User: The target is an ASCH domain-containing protein: MKALTVQQPWAWAIFHGKRVENRTQLWSYRGPLAIHAGARWSDRGEDSFLVRSAFREHNRWWDGRTTLPRDPFEMGAIIGVVDLVDVHPDGKRCCPPWGESGYVEHGGRERRRITHLVLENPRALAEPIPCKGALGLWNVPTDIVETINAAVIP

The starting nanobody is: EVQLVESGGGVVQPGGSLRLSCAASGFTFKSYRMYWYRQAAGIERELIAYISSSGRTFYVDSVKGRFTISRDNSENTMYLQMNSLRAEDTGLYYCARAREKVLPPFGPSEKYFHWGQGTLVTVSS

Predicted starting complex, target first:
């Protein structure tokens, strides 16, 4: 089973309506994808109207007028599994609202077109699994795969 | 069968303290995240706090700093220590557990949890 490390709050959003993850790689892998919430927080995600709207809908105790509270977000853990069903470059804003458009710049010298990872069948773990992440698509350790499968396969 | 039994509710003056207990049976308690919810009259149940199987805690803003959730896995019991109680803390307090090891895709719903019967907390002078 492959995993992808995603910064919070974006990782949480994948299980609350975010069907597209934005990257710059064109991976060939399709199938089960563990979503690992990384150790780093995304300030861009914190300010996202889409994330804030989803969070307020699912967390009625929050009035929506402050900065996004960080405490409810799992960090450094696998929080669920999705199915990675397609990977394609952004074409004419093809995946609204979660699919972003254009390019990502690295050091101001090279631009890479945004790719859309199309995600389906989100299955959030009631008990997230602490583990370390890695860059890109990485292999979930065998014991963790067994734990995931025991939770998500009837 | 999963059973959750709350106790420790009662009448207390503002500023007082109570300790709630949730005795669990019928499942491997140590493997589950456990929740406290409360329900004021005429309102839906609201999340108060939860505690993971590893002891990580979360509190909603209205109780943070006043309430402390804990668990004793050897006793299959979860606790809620409530300090500095206010009139708005009045309500039925429920312990809860998700029915399945995966959460529903549309967010938390009362039908996807196992619930206790509740214990009444009244904060009044």
């Amino acid at each position: 089973m492959k995993a992808l490390t995603v910064q919070q709050p974006w990782a949480w959003a994948i299980f609350h309506g975010k069907r597209v993850e934005n990257r710059t790689q064109l991976w060939s892998y399709r199938g089960p994808l563990a979503i690992h919430a990384g150790a780093r927080w995304s300030d861009r995600g914190e300010d996202s109207f889409l994330v804030r709207s989803a969070f307020r809908e699912h967390n009625r105790w929050w009035d929506g007028r402050t900065t996004l509270p960080r405490d409810p977000f799992e960090m450094g853990a696998i929080i669920g599994v999705v199915d990675l069903v397609d990977v394609h470059p952004d074409g004419k804003r093809c995946c609204p609202p979660w699919g972003e458009s254009g390019y990502v710049e690295h050091g101001g010298r090279e631009r890479r077109r945004i790719t859309h990872l199309v995600l389906e069948n989100p299955r959030a773990l009631a008990e997230p699994i602490p583990c370390k992440g890695a860059l890109g698509l990485w292999n979930v350790p065998t014991d963790i795969v067994e734990t995931i499968n025991a939770a998500v396969i009837p | 069968e999963v059973q959750l039994v709350e106790s420790g509710g009662g009448v207390v003056q503002p500023g007082g303290s109570l300790r709630l207990s949730c005795a669990a049976s019928g499942f491997t308690f140590k493997s589950y995240r456990m929740y406290w919810y409360r329900q004021a009259a005429g309102i839906e149940r609201e999340l108060i706090a939860y505690i993971s199987s590893s002891g990580r805690t979360f509190y909603v803003d209205s109780v943070k700093g006043r309430f402390t959730i804990s668990r004793d896995n050897s006793e299959n019991t979860m606790y809620l220590q409530m300090n500095s109680l206010r009139a708005e803390d009045t309500g039925l307090y429920y312990c809860a557990r998700a029915r399945e090891k995966v959460l529903p895709p549309f967010g938390p719903s009362e039908k996807y949890f196992h619930w206790g019967q509740g214990t009444l907390v009244t904060v009044s002078s």

Every structure and binding outcome here is computed, not measured.

In the first trial, would A98->P with K101->A (numbering each chain sequentially) make a stronger or a weaker binder?

Expert: Far weaker, by prediction. Binder K101 makes a backbone hydrogen bond with target A126 and rests against A151, while binder A98 only grazes A126. The variant has no reliable pose, and neither CDR3 replacement can be blamed alone. The starting design remains the template, the best so far.

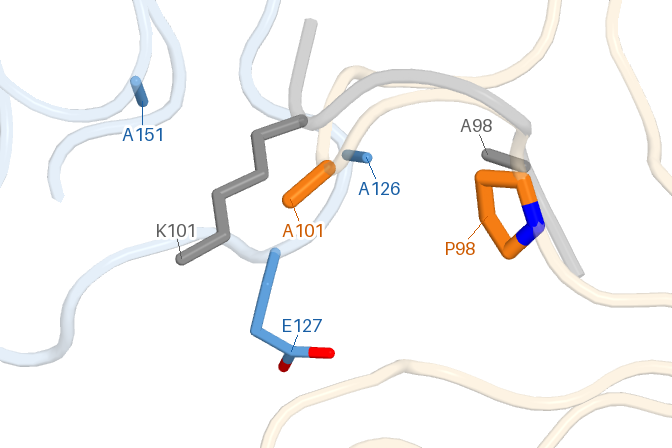
A98->P and K101->A are overlaid on the earlier pose, with old side chains gray, new ones orange, and target A126, E127 and A151 blue. Here and below, any dashes link polar atoms that lie close in one sampled model; some don't hold up in repeat predictions, and the text doesn't count them.

User: Is F106->G with Y112->D worse at binding than the template?

Expert: No, it is predicted to be better, and both replacements carry forward. Binder F106 only brushes target H58, whereas G106 hydrogen-bonds through its backbone to H58 and the target's F15 backbone. Glycine's flexibility may let CDR3 settle closer. Binder D61 also gains contact with target W61. Position 112 has no lasting contact either way, but may still contribute.

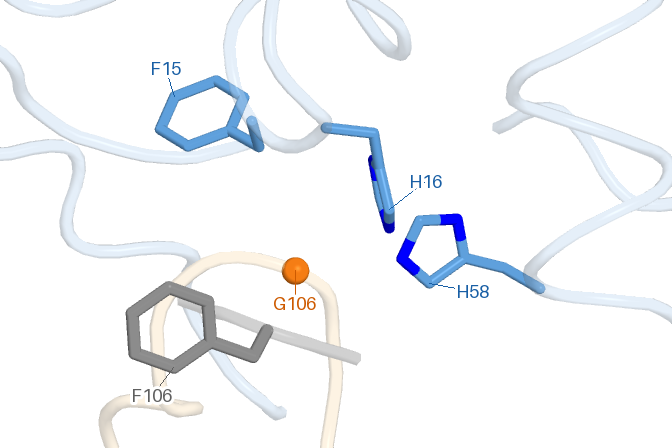
F106->G is shown beside target F15, H16 and H58.

User: What is the effect of R33->K on binding?

Expert: Strongly negative, as modelled. Binder R33, in CDR1, forms salt bridges with target E74 and E127. Lysine keeps the backbone hydrogen bond to E127 but loses both bridges, suggesting that spanning these carboxylates takes arginine's broad guanidinium group as well as its charge.

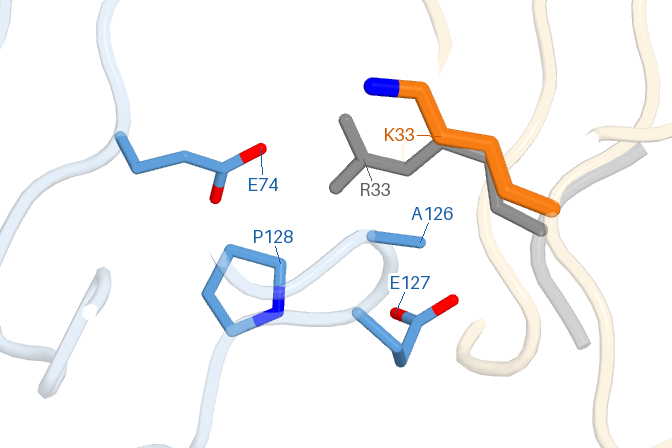
R33->K is shown with target E74 and E127.

User: Would Y50->F be a stronger or a weaker candidate?

Expert: Stronger, the prediction says, and it joins the template. Either ring at this CDR2 position only skims target P72, so the contacts do not explain why removing the hydroxyl helps.

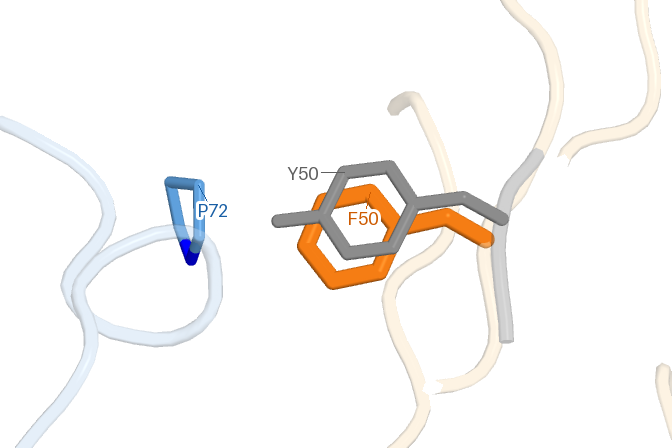
Y50->F appears next to target P72.

User: Is R33->V with S53->D worse than the template?

Expert: Yes, its expected binding is much worse. In the template, binder R33 bridges target E74 and E127, and binder S53 lies against E127 and bonds to it through the backbone. No dependable pose emerges for the variant, but removing a positive charge and adding a negative one plausibly suits this acidic patch poorly.

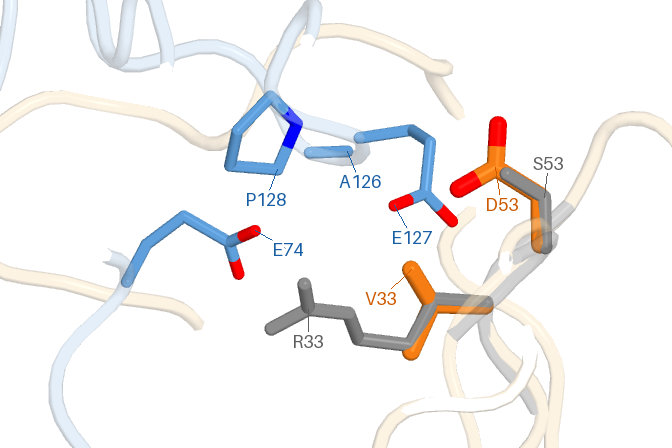
R33->V and S53->D are overlaid on the earlier pose near target E74 and E127.

User: What effect does S53->R with K101->I have?

Expert: A very negative one, by prediction. The replacements alter binder S53, against target E127, and binder K101, against target A126 and A151. Arginine might crowd a site that fits serine, or branched isoleucine might disturb CDR3, but the variant's placement is too uncertain to tell.

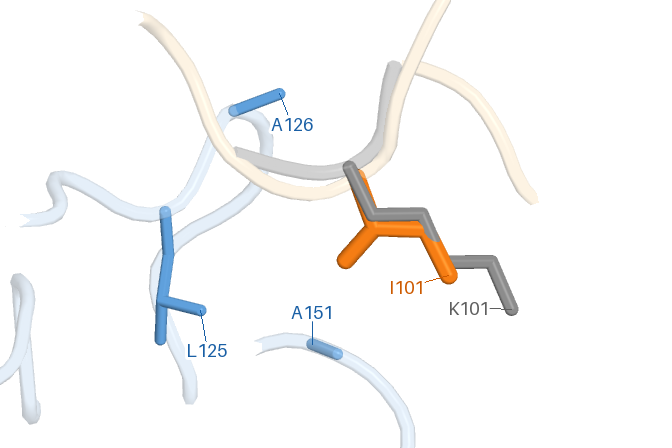
K101->I is shown with target L125, A126 and A151.

User: Would R56->K with G106->R bind more strongly or more weakly?

Expert: Much more weakly, as computed. Binder R56, in CDR2, forms a salt bridge with target E74 and a hydrogen bond to the D71 backbone; lysine merely leans on E74. Binder R106 keeps glycine's bond to target H58 but loses the one to F15. Either loss could matter.

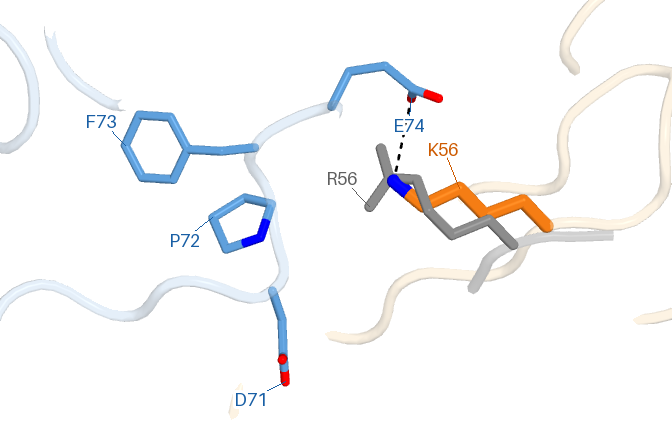
R56->K appears beside target D71 and E74.

User: Is R56->H alone worse than the template?

Expert: Yes, it is predicted to be far worse. Histidine preserves the hydrogen bond to the target's D71 backbone but gives up the salt bridge with E74. Since it is shorter and mostly uncharged, this points to the charge pair as arginine's important contribution.

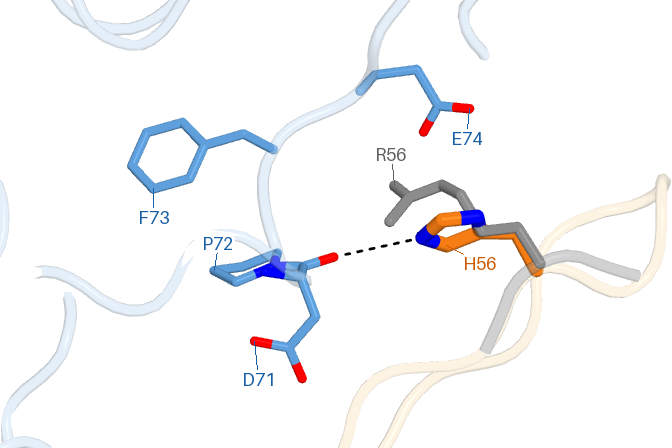
R56->H is shown with target D71, P72, F73 and E74.

User: How does R33->H with F58->Y affect binding?

Expert: Very negatively, in the model. Binder F58 normally nestles against target W61, D71 and P72, while binder R33 pairs with the two glutamates. The variant cannot be placed reliably. Losing arginine could suffice, given the lysine result, so tyrosine's own effect is unknown.

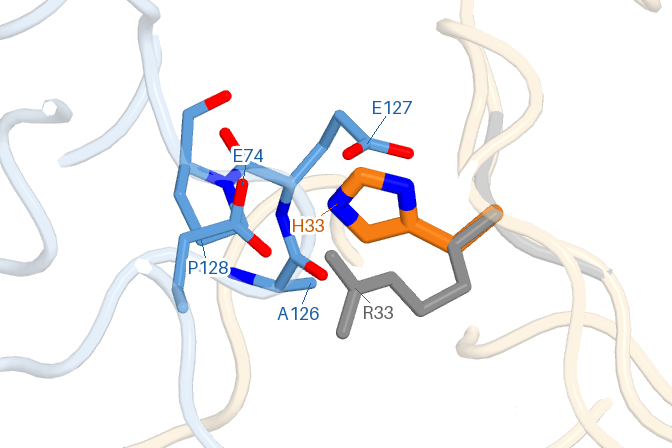
R33->H is overlaid on the earlier pose near target E74 and E127.

User: Would K101->W be a stronger or a weaker candidate?

Expert: Far weaker, the prediction suggests. Tryptophan lies against target R123, A124 and L125, in place of lysine's backbone bond with A126 and contact with A151. The pose shifts: binder L103 and P105 gain contacts, but binder S53 loses its backbone bond to target E127, and binder V102 leaves target R123 and A151. The bulky ring seems to push the interface out of register.

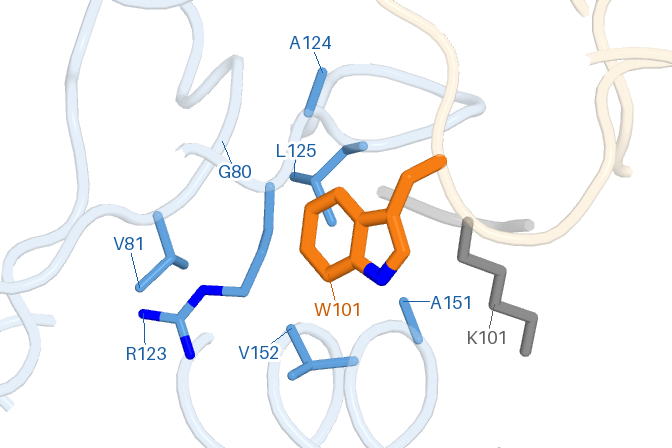
K101->W is shown near target R123, A124 and L125, with the old binder overlaid on the new pose.

User: Is R56->F with K101->E worse than the template?

Expert: Yes, its computed binding is far worse. Phenylalanine cannot reproduce binder R56's salt bridge with target E74, and glutamate reverses the charge where binder K101 meets target A126 and A151. Both may suit an acidic surface poorly, though there is no trustworthy pose to confirm this.

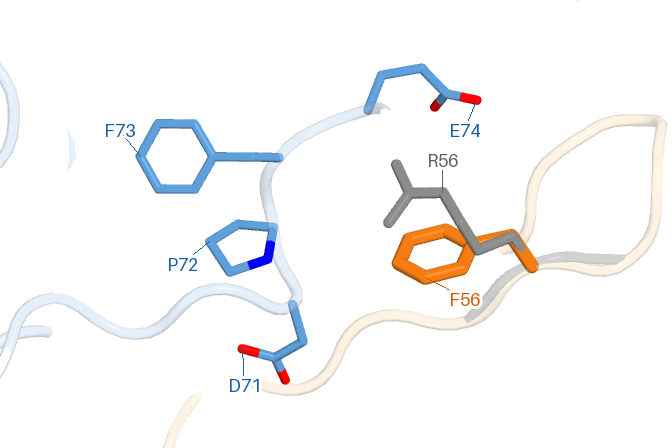
R56->F is overlaid on the earlier pose near target D71 and E74.

User: What is the effect of S54->T with L103->W?

Expert: Positive, as modelled, and this variant becomes the template. Binder W103, in CDR3, retains leucine's backbone bond with target A124 and contact with A126, and adds packing against A124. Binder V102 trades target R123 for A124, while binder G106 loses its bond to target F15. The larger ring may cover this target loop better, though binder T54 could contribute despite that position making no persistent contact before or after.

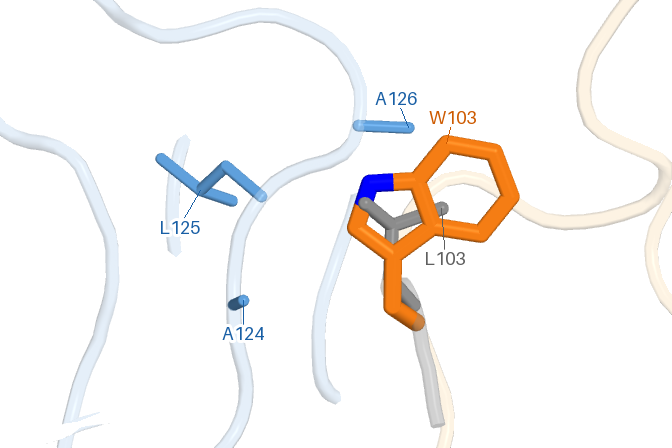
L103->W is shown beside target A124, L125 and A126.

User: Would R33->L make a stronger or a weaker candidate?

Expert: Much weaker, by prediction. Leucine keeps the backbone bond to target E127 but cannot form arginine's salt bridges with E74 and E127. As with lysine, binder S53 swaps its packing against E127 for another hydrogen bond, which apparently does not compensate.

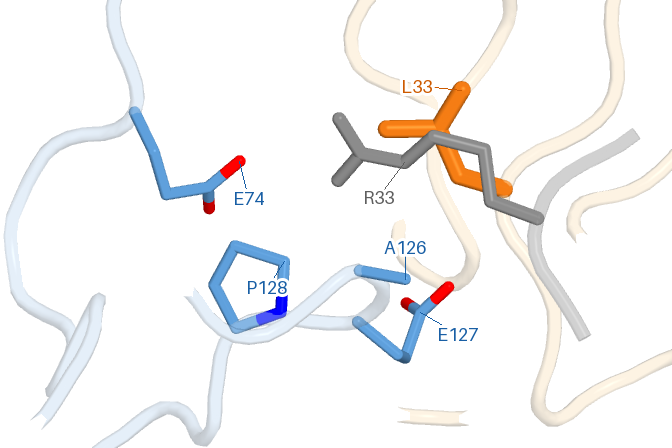
R33->L appears with target E74 and E127.

User: Is F50->N with P105->Y worse than the template?

Expert: Yes, it is expected to bind far worse. Binder N50 loses phenylalanine's light touch on target P72. Binder Y105 presses against target P122, which proline only grazes, and binder R56 gains a hydrogen bond to the target's F73 backbone. These contacts do not explain the drop; the ring at 50 or the rigid proline may help shape the binder's loops.

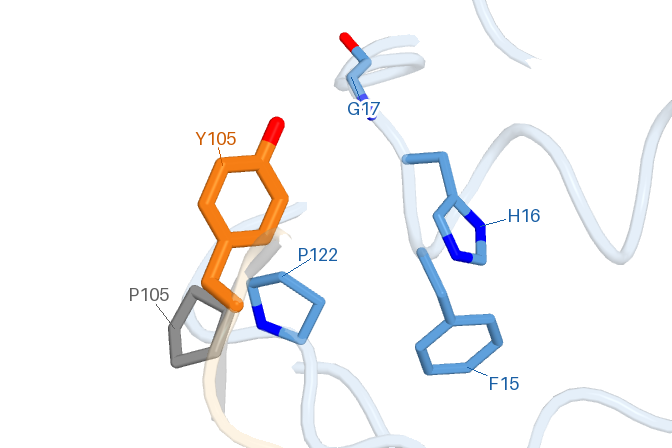
P105->Y is shown near target F15, H16 and P122.

User: What does R33->D do to binding?

Expert: Its predicted effect is strongly negative. A short, acidic side chain replaces the arginine that bridges target E74 and E127, and the binder finds no convincing placement. Lost salt bridges, perhaps compounded by repulsion, are the likely cause.

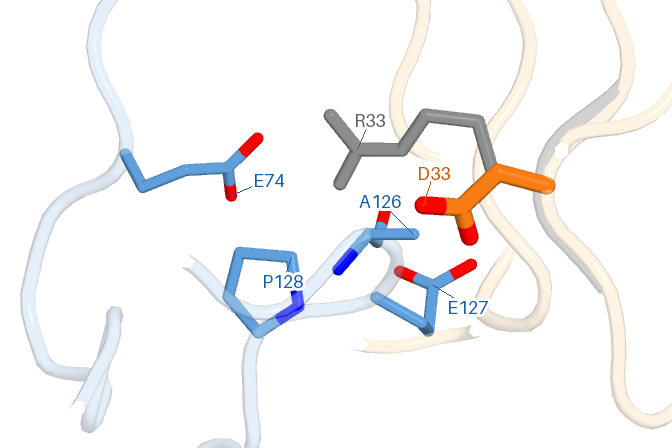
R33->D is overlaid on the earlier pose near target E74 and E127.

User: Which design is best overall?

Expert: The template carrying Y50->F, S54->T, L103->W, F106->G and Y112->D, which has a confidently modelled interface and is predicted to bind far better than the start: EVQLVESGGGVVQPGGSLRLSCAASGFTFKSYRMYWYRQAAGIERELIAFISSTGRTFYVDSVKGRFTISRDNSENTMYLQMNSLRAEDTGLYYCARAREKVWPPGGPSEKDFHWGQGTLVTVSS

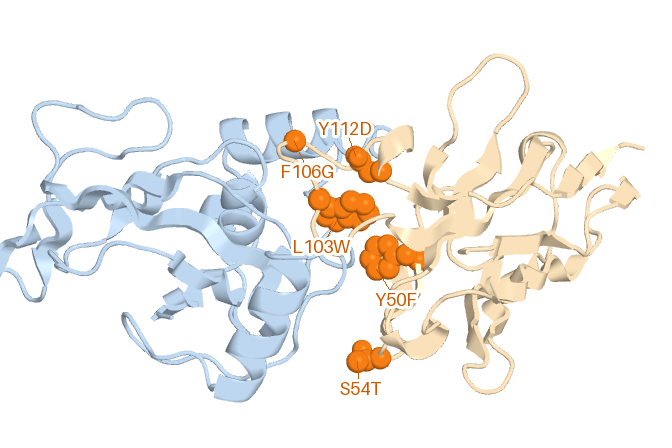
The final complex shows the target in pale blue and the binder in pale orange, with side chains that differ from the start as orange spheres.

User: What does this target want from a binder?

Expert: The predictions favor arginine at binder positions 33 and 56, the first bridging target E74 and E127, the second pairing with E74. Nearby, the binder's small S53 fits against target E127, its aromatic F58 and nonpolar V60 cover target W61, and its framework K64 and E44 pair with target D71 and R60, respectively.

In CDR3, they favor K101 and W103 bonding backbone to backbone with target A126 and A124, and binder V102 tucked against target A124, A151 and V152. Phenylalanine is preferred to tyrosine at binder position 50, while a large ring at 103 and glycine at 106 are supported only alongside their partner replacements.

They argue against replacing either arginine, even with another basic residue, and against tryptophan at 101. Less certainly, since these come in pairs, they disfavor other replacements at 101, charge at 53, and losing the ring at 50 or the proline at 105.